Designing a minibinder for an acetolactate synthase regulatory domain

The target is an acetolactate synthase 3 regulatory subunit domain protein from Alphaproteobacteria: MTSFLIQLDHAEGSLQRLIGLIERRGFHIDQLAVADAGAHREVRIAVRGRDSGRCSEVLGRQIDRMIGARRVAPAASPHVEEAAPCPA

The starting minibinder is: MRISTEEVRRIIEEYARRRGYELDEVFIRDYRFELRELRREGDRLELRLYRPETDRYFSLEIDFERREYILRPRSGGESPAFFAFIIRPAR

Co-folded model of the target and the binder:
Amino acid sequence: MTSFLIQLDHAEGSLQRLIGLIERRGFHIDQLAVADAGAHREVRIAVRGRDSGRCSEVLGRQIDRMIGARRVAPAASPHVEEAAPCPA
Amino acid sequence: MRISTEEVRRIIEEYARRRGYELDEVFIRDYRFELRELRREGDRLELRLYRPETDRYFSLEIDFERREYILRPRSGGESPAFFAFIIRPAR
């Protein structure tokens, strides 16, 4: 299970687009928490691949490419030699 | 009590309005649920939903003052993303 913290701009449909992207990439959403932080909306979303072949790091990069959305780094950038063993 | 996702939305919108809030950017998948629990306490609203078609349970916990909510499964791996929204102060 991987959690993303994402800032969404106040663009209509951005939340729906985020949810759709995650599901199209073959992930289950385990938790959805949304807060309006004034200038942006903050979405914490916990995901789990539908099977063991799904890579959350690839999903994270797809989220970074969304218009009006960006990942917020966790408290510290994770540095792991084998973090996210994605078959790229 | 059996309710649709749209009826869940209305319950929340009506309570939100009473507390001075409204929902925006609402996204719904039209599912059928049983409303198993509904708690109201000031700016907090909590629902527990059961979906008979998939035998799955969900909880939705809303804090209107903080303009945040959390929707999560209480069983199994079914996605809770049948309902999503943004909370705004009412004009």

Every structure here, and every gain, loss or tie in binding, is a computational estimate rather than a measurement.

Problem: How does the binder mutant F27L/I86F compare with the starting design?

Solution: It is predicted to bind about equally well, so the starting design remains the current lead. Leu27 rests against target Gln16 as Phe27 does, and the larger Phe86 reaches target Val34 as well as Arg41. Binder Asp24 gains a salt bridge to target Arg41, while binder Arg67 loses one to target Asp36, so the changes may cancel.

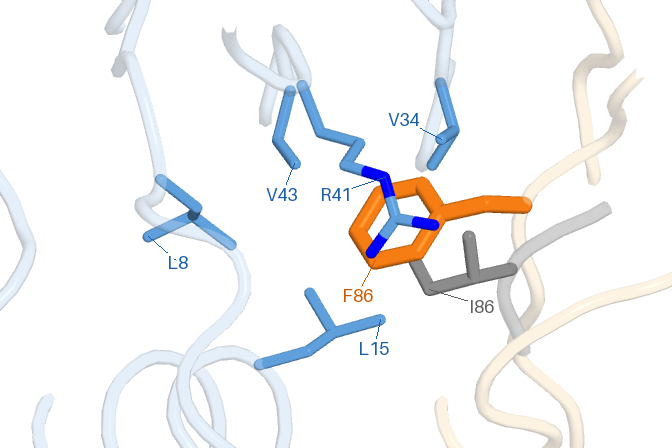
I86F near target Leu15, Val34 and Arg41, with the old side chain gray, the new one orange and target residues blue. The close-ups each come from a single predicted structure, whose polar contacts are dashed; some don't hold up in repeat predictions, and the text doesn't count them.

Problem: What does P73A do on its own?

Solution: This mutant is predicted to bind better and becomes the current lead. At the end of the binder's sixth strand, Pro73 only leans on target Asp30, whereas Ala73 forms a backbone hydrogen bond with it. Proline has no amide hydrogen to donate, so replacing it probably lets the pairing between binder and target strands run further.

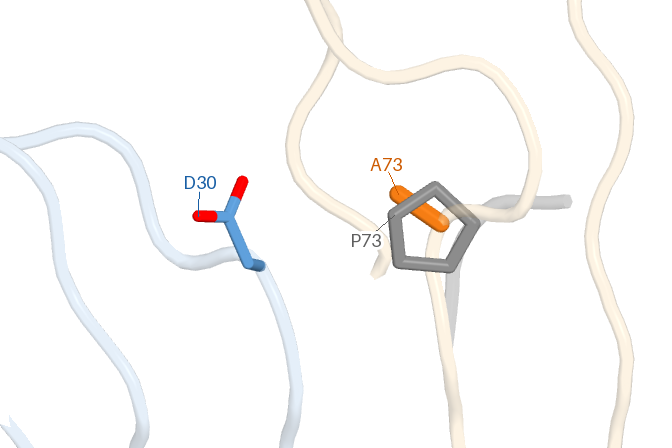
P73A beside target Asp30.

Problem: How does E25R/I87M fare?

Solution: Predicted binding is essentially unchanged, and neither edit is kept. Reversing the charge at binder position 25 trades a salt bridge with target Arg41 for packing against target Glu12. Met87 loses the faint contact Ile87 has with target Asp36, while binder Leu71 gains packing on target Leu32. The salt bridge appears dispensable.

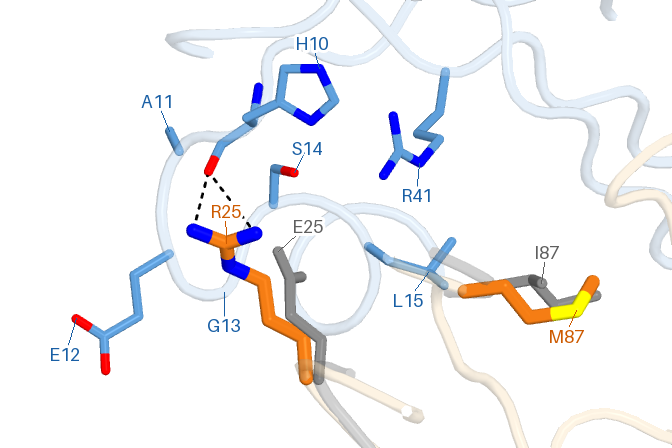
E25R/I87M with target Glu12, Leu15 and Arg41.

Problem: What follows from V26N/E68Q?

Solution: The prediction is a tie, leaving the current lead in place. Binder Val26 has no lasting contact, and Asn26 only grazes target Gln16. Gln68 lies against target Ala35 just as Glu68 does, which suggests that this contact needs no charge.

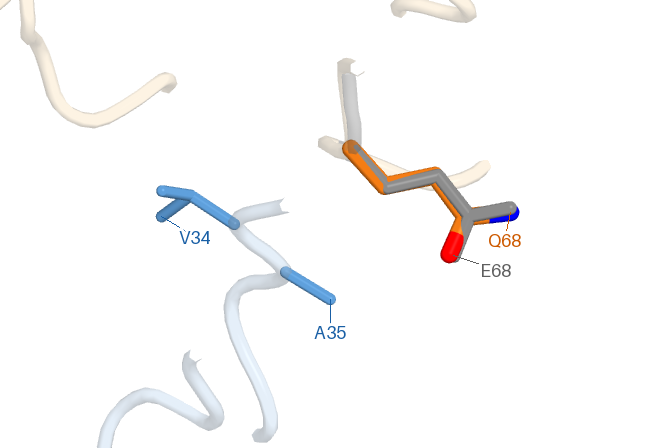
E68Q beside target Val34 and Ala35.

Problem: What is the effect of Y69K/A81S?

Solution: The mutant is predicted to bind far worse and is dropped. No reliable bound arrangement emerges, so its contacts are unknown. In the current lead, Tyr69 pairs its backbone with target Val34 and covers that side chain, while Ala81 sits against target Ile19. Both edits bring polar groups to nonpolar surfaces, a plausible cost that cannot be pinned on either alone.

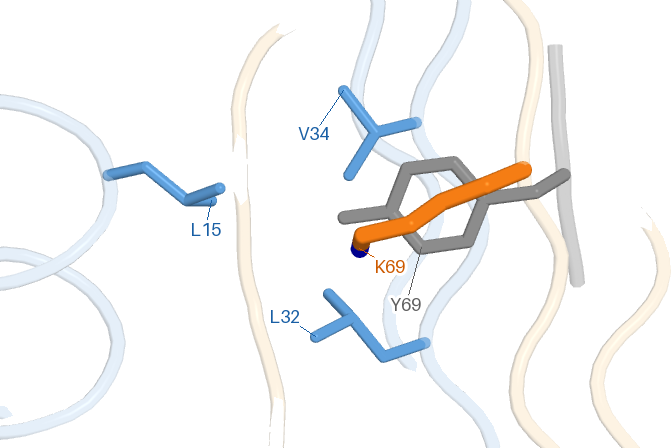
Y69K with target Leu15, Leu32 and Val34.

Problem: How does R29F/R66L/R67F/L71I compare with the current lead?

Solution: Far worse binding is predicted, again without a trustworthy placement on the target. The edits, all discarded, remove the salt bridges from binder Arg29 to target Glu23 and from binder Arg67 to target Asp36. They also replace binder Arg66, which has no stable contact, and put a beta-branched residue at position 71, whose backbone pairs with target Leu32. Any of these could contribute.

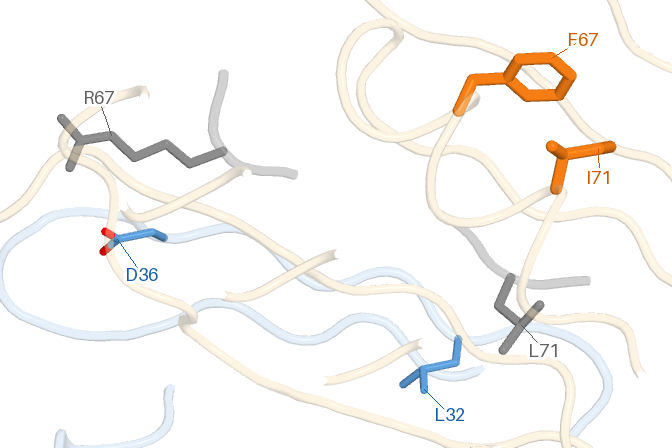
R67F and L71I, superimposed on the earlier design's pose, with target Leu32 and Asp36.

Problem: What happens with P80A/I86T?

Solution: It is predicted to bind better and takes over as the current lead. In a binder loop, Pro80 packs against target Ile29 and Asp30, while Ala80 makes a backbone hydrogen bond with Ile29. Thr86 keeps the packing of Ile86 on target Arg41 and adds a hydrogen bond. Freeing another backbone amide echoes P73A, but either edit could supply the gain.

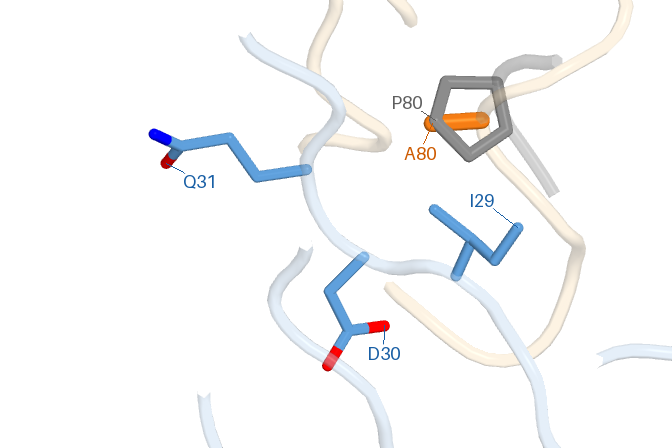
P80A alongside target Ile29, Asp30 and Gln31.

Problem: Where does E25F/Y31R/E68S/I70V stand?

Solution: This mutant is predicted to bind better, and all four edits enter the current lead. The smaller Ser68 and Val70 preserve the packing on target Ala35 and on target Gln31 and Ala33, respectively, and binder Leu71 now packs against target Leu32. Binder position 31 has no lasting contact before or after. Target Arg41 loses both its salt bridge with binder position 25 and its hydrogen bond with binder Thr86. A closer fit between the strands might outweigh this, though the contacts do not clearly explain the gain.

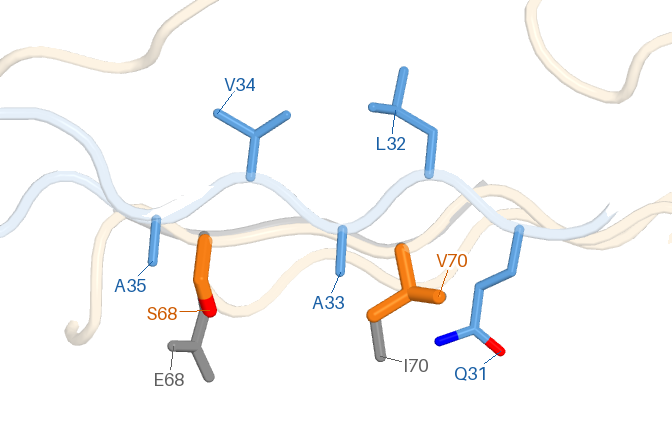
I70V and E68S along target Gln31 to Ala35.

Problem: What does A80P/F85V do?

Solution: It is predicted to bind far worse and is set aside. Pro80 touches target Ile29 but gives up the backbone hydrogen bond and the packing on target Asp30. Phe85 brushes target Leu15 and Val34, while Val85 reaches only the latter. Binder Leu71 and Thr86 also lose their packing. Earlier leads tolerate Pro80, so the smaller side chain at 85 may share responsibility.

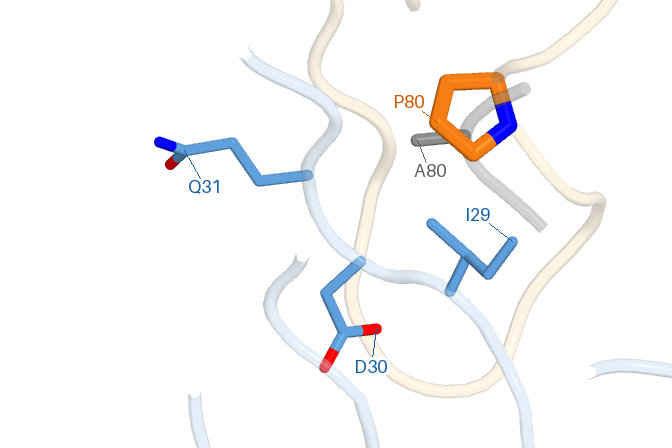
A80P alongside target Ile29, Asp30 and Gln31.

Problem: How does L71R/R72Q/G77A/F83S perform?

Solution: Predicted binding is far worse, so the current lead stands. Arg71 keeps the backbone bond to target Leu32 but loses the packing, and Ser83, like Phe83, only skims that residue. Gln72 preserves the hydrogen bond and packing with target Gln31. Binder Ala77 and Gly76 add backbone hydrogen bonds to target His28 and Arg48, respectively. These apparently cannot offset the loss of two hydrophobic side chains near target Leu32.

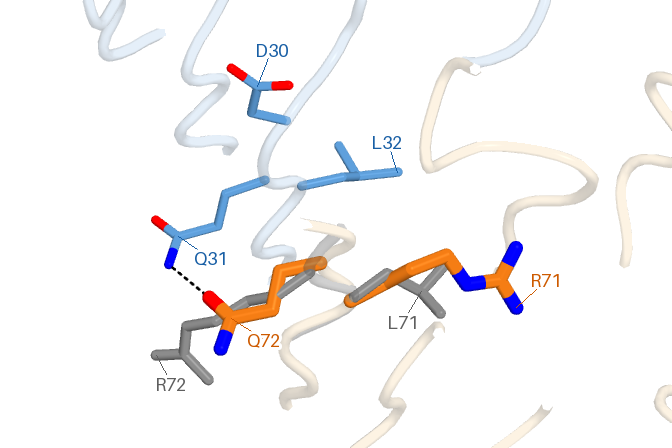
L71R and R72Q opposite target Asp30, Gln31 and Leu32.

Problem: What comes of F27I/Y69V/L71N/S79W?

Solution: The mutant is predicted to bind far worse and goes no further. Ile27 loses the contact of Phe27 with target Ile19. Val69 and Asn71 hold their backbone bonds to target Val34 and Leu32 but no longer pack on them. Trp79 lacks the hydrogen bond from Ser79 to target Glu23, and binder Arg72 loses its own to target Gln31. Binder Val26 gains contact with target Gln16, yet strand pairing seems insufficient with so much side-chain support gone.

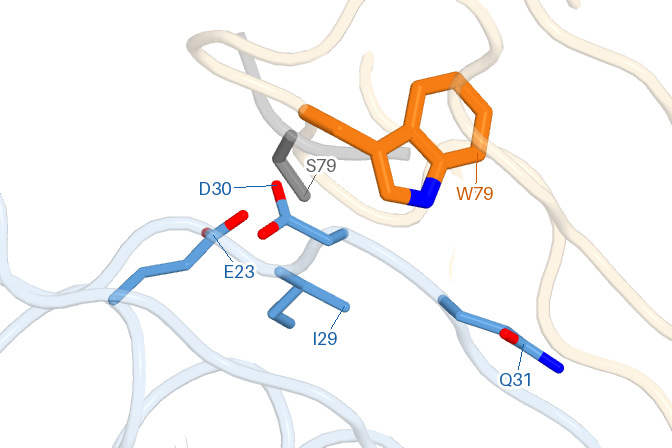
S79W near target Glu23, Ile29 and Asp30.

Problem: What is the result of R66K alone?

Solution: It is predicted to bind about the same and is not adopted. Either residue in this binder loop is positively charged and only just reaches target Asp36, so the swap probably alters little.

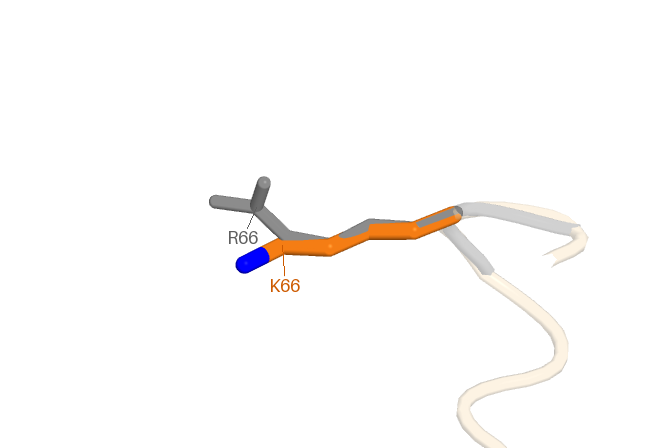
R66K, with no target residue near enough to be drawn.

Problem: How does L71H/R72Y fare?

Solution: Far worse binding is predicted, and both edits are dropped. His71 retains the backbone bond and packing with target Leu32, while Tyr72 packs on target Gln31 without the hydrogen bond Arg72 makes. That lost bond, or a polar ring suiting Leu32 poorly, may matter, but the contacts hardly explain so large a drop.

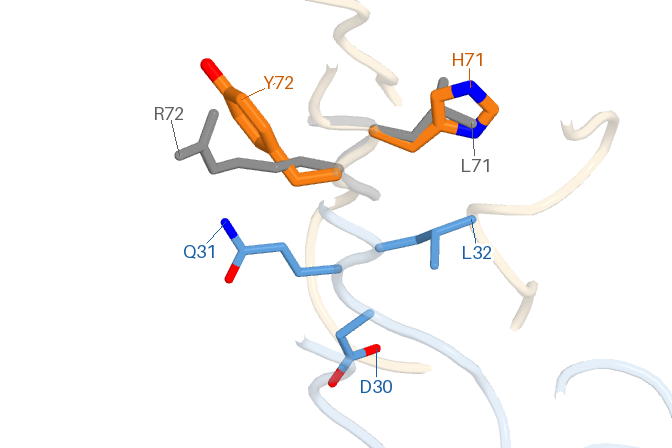
L71H and R72Y opposite target Asp30, Gln31 and Leu32.

Problem: What is the effect of L71M/G76L/A81L/F83V?

Solution: This mutant is predicted to bind worse, and the current lead stays. Leu76 and Leu81 turn faint contacts into packing, the first on target Arg48 and the second on target Ile19 and Leu32. Binder Val26 also reaches target Leu15, and binder Gly77 hydrogen-bonds to Arg48. However, Met71 stops packing on Leu32, Val83 loses touch with it, and binder Arg56 comes near the like-charged Arg48. These costs seem to outweigh the additions.

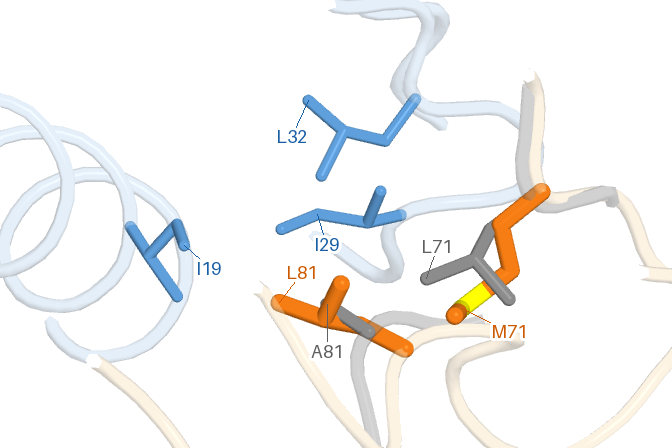
L71M and A81L with target Ile19, Ile29 and Leu32.

Problem: What happens with L71S/G77T?

Solution: It is predicted to bind worse and is not kept. Thr77, like Gly77, makes only glancing contact with target His28. Ser71 maintains the backbone bond to target Leu32 but loses the packing. This points toward position 71, although replacing a flexible loop glycine could also carry a cost.

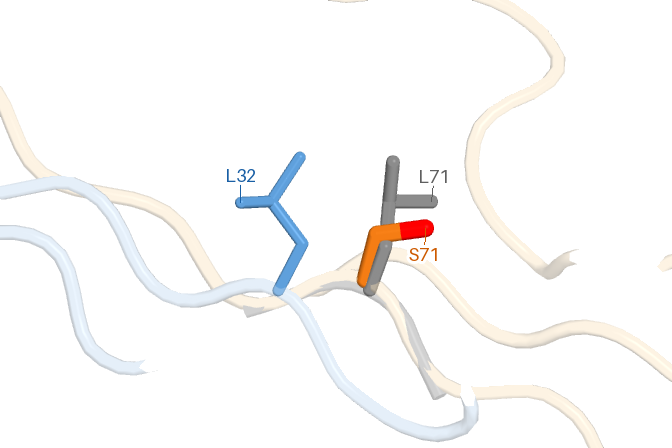
L71S beside target Leu32.

Problem: How does R29M/R67M compare?

Solution: Predicted binding holds about level, and the current lead is retained. The salt bridges to target Glu23 and Asp36 both vanish. Met29 scarcely meets Glu23, but Met67 keeps the backbone bond and packing with Asp36. A long, flexible side chain appears sufficient, so lost salt bridges alone probably do not explain the result for R29F/R66L/R67F/L71I.

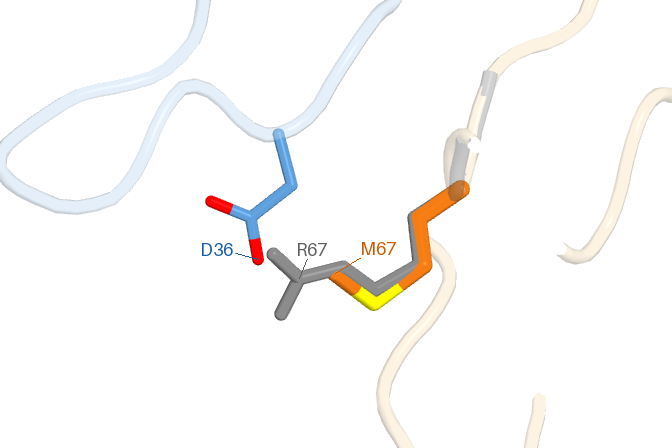
R67M beside target Asp36.

Problem: What does V26P/S68E/V70F/A81L do?

Solution: The mutant is predicted to bind far worse and is discarded. Glu68 still packs on target Ala35, and Phe70 on target Gln31 and Ala33. Pro26 and Leu81 press more firmly on the target helix, both at Gln16 and Leu81 also at Ile19, while binder Arg72 loses its hydrogen bond to Gln31. The contacts explain little. Proline may distort the binder's second strand, or the added bulk may shift the fit.

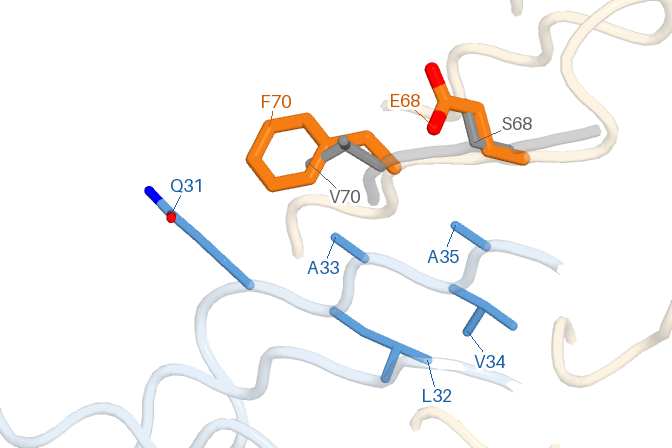
V70F and S68E along target Gln31 to Ala35.

The best design overall carries E25F/Y31R/E68S/I70V/P73A/P80A/I86T and is predicted to bind far better than the start, with a confidently modelled interface.

Its sequence is: MRISTEEVRRIIEEYARRRGYELDFVFIRDRRFELRELRREGDRLELRLYRPETDRYFSLEIDFERRSYVLRARSGGESAAFFAFTIRPAR

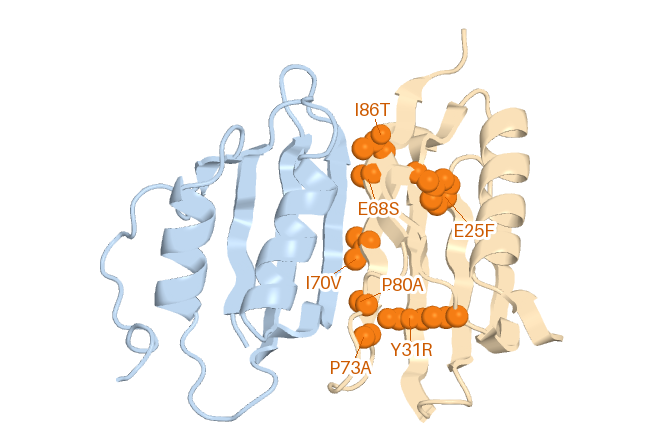
The final complex, with the target pale blue, the binder pale orange and side chains that differ from the start as orange spheres.

The predictions favor a binder that pairs with the target's strand edge, through backbone hydrogen bonds from binder positions 67, 69, 71, 73 and 80 to target Asp36, Val34, Leu32, Asp30 and Ile29, respectively. They prefer alanine to proline at 73, where the edit is isolated, and probably at 80.

They also favor hydrophobic cover, with binder Tyr69 on target Val34, Leu71 on Leu32 and Phe27 on Ile19. Every mutant replacing Tyr69, Leu71, Phe83 or Phe85 is predicted to bind worse, though each carries other edits. Small residues suit binder positions 68 and 70, opposite target Ala35 and Ala33. Binder Arg72 and Ser79 supply hydrogen bonds to target Gln31 and Glu23, and Thr86 rests on target Arg41.

The salt bridges from binder positions 25, 29 and 67 look optional. What the predictions discourage is putting polar side chains against the target's nonpolar patch, blocking the pairing backbone with proline, and sacrificing central packing for extra contacts at the margins.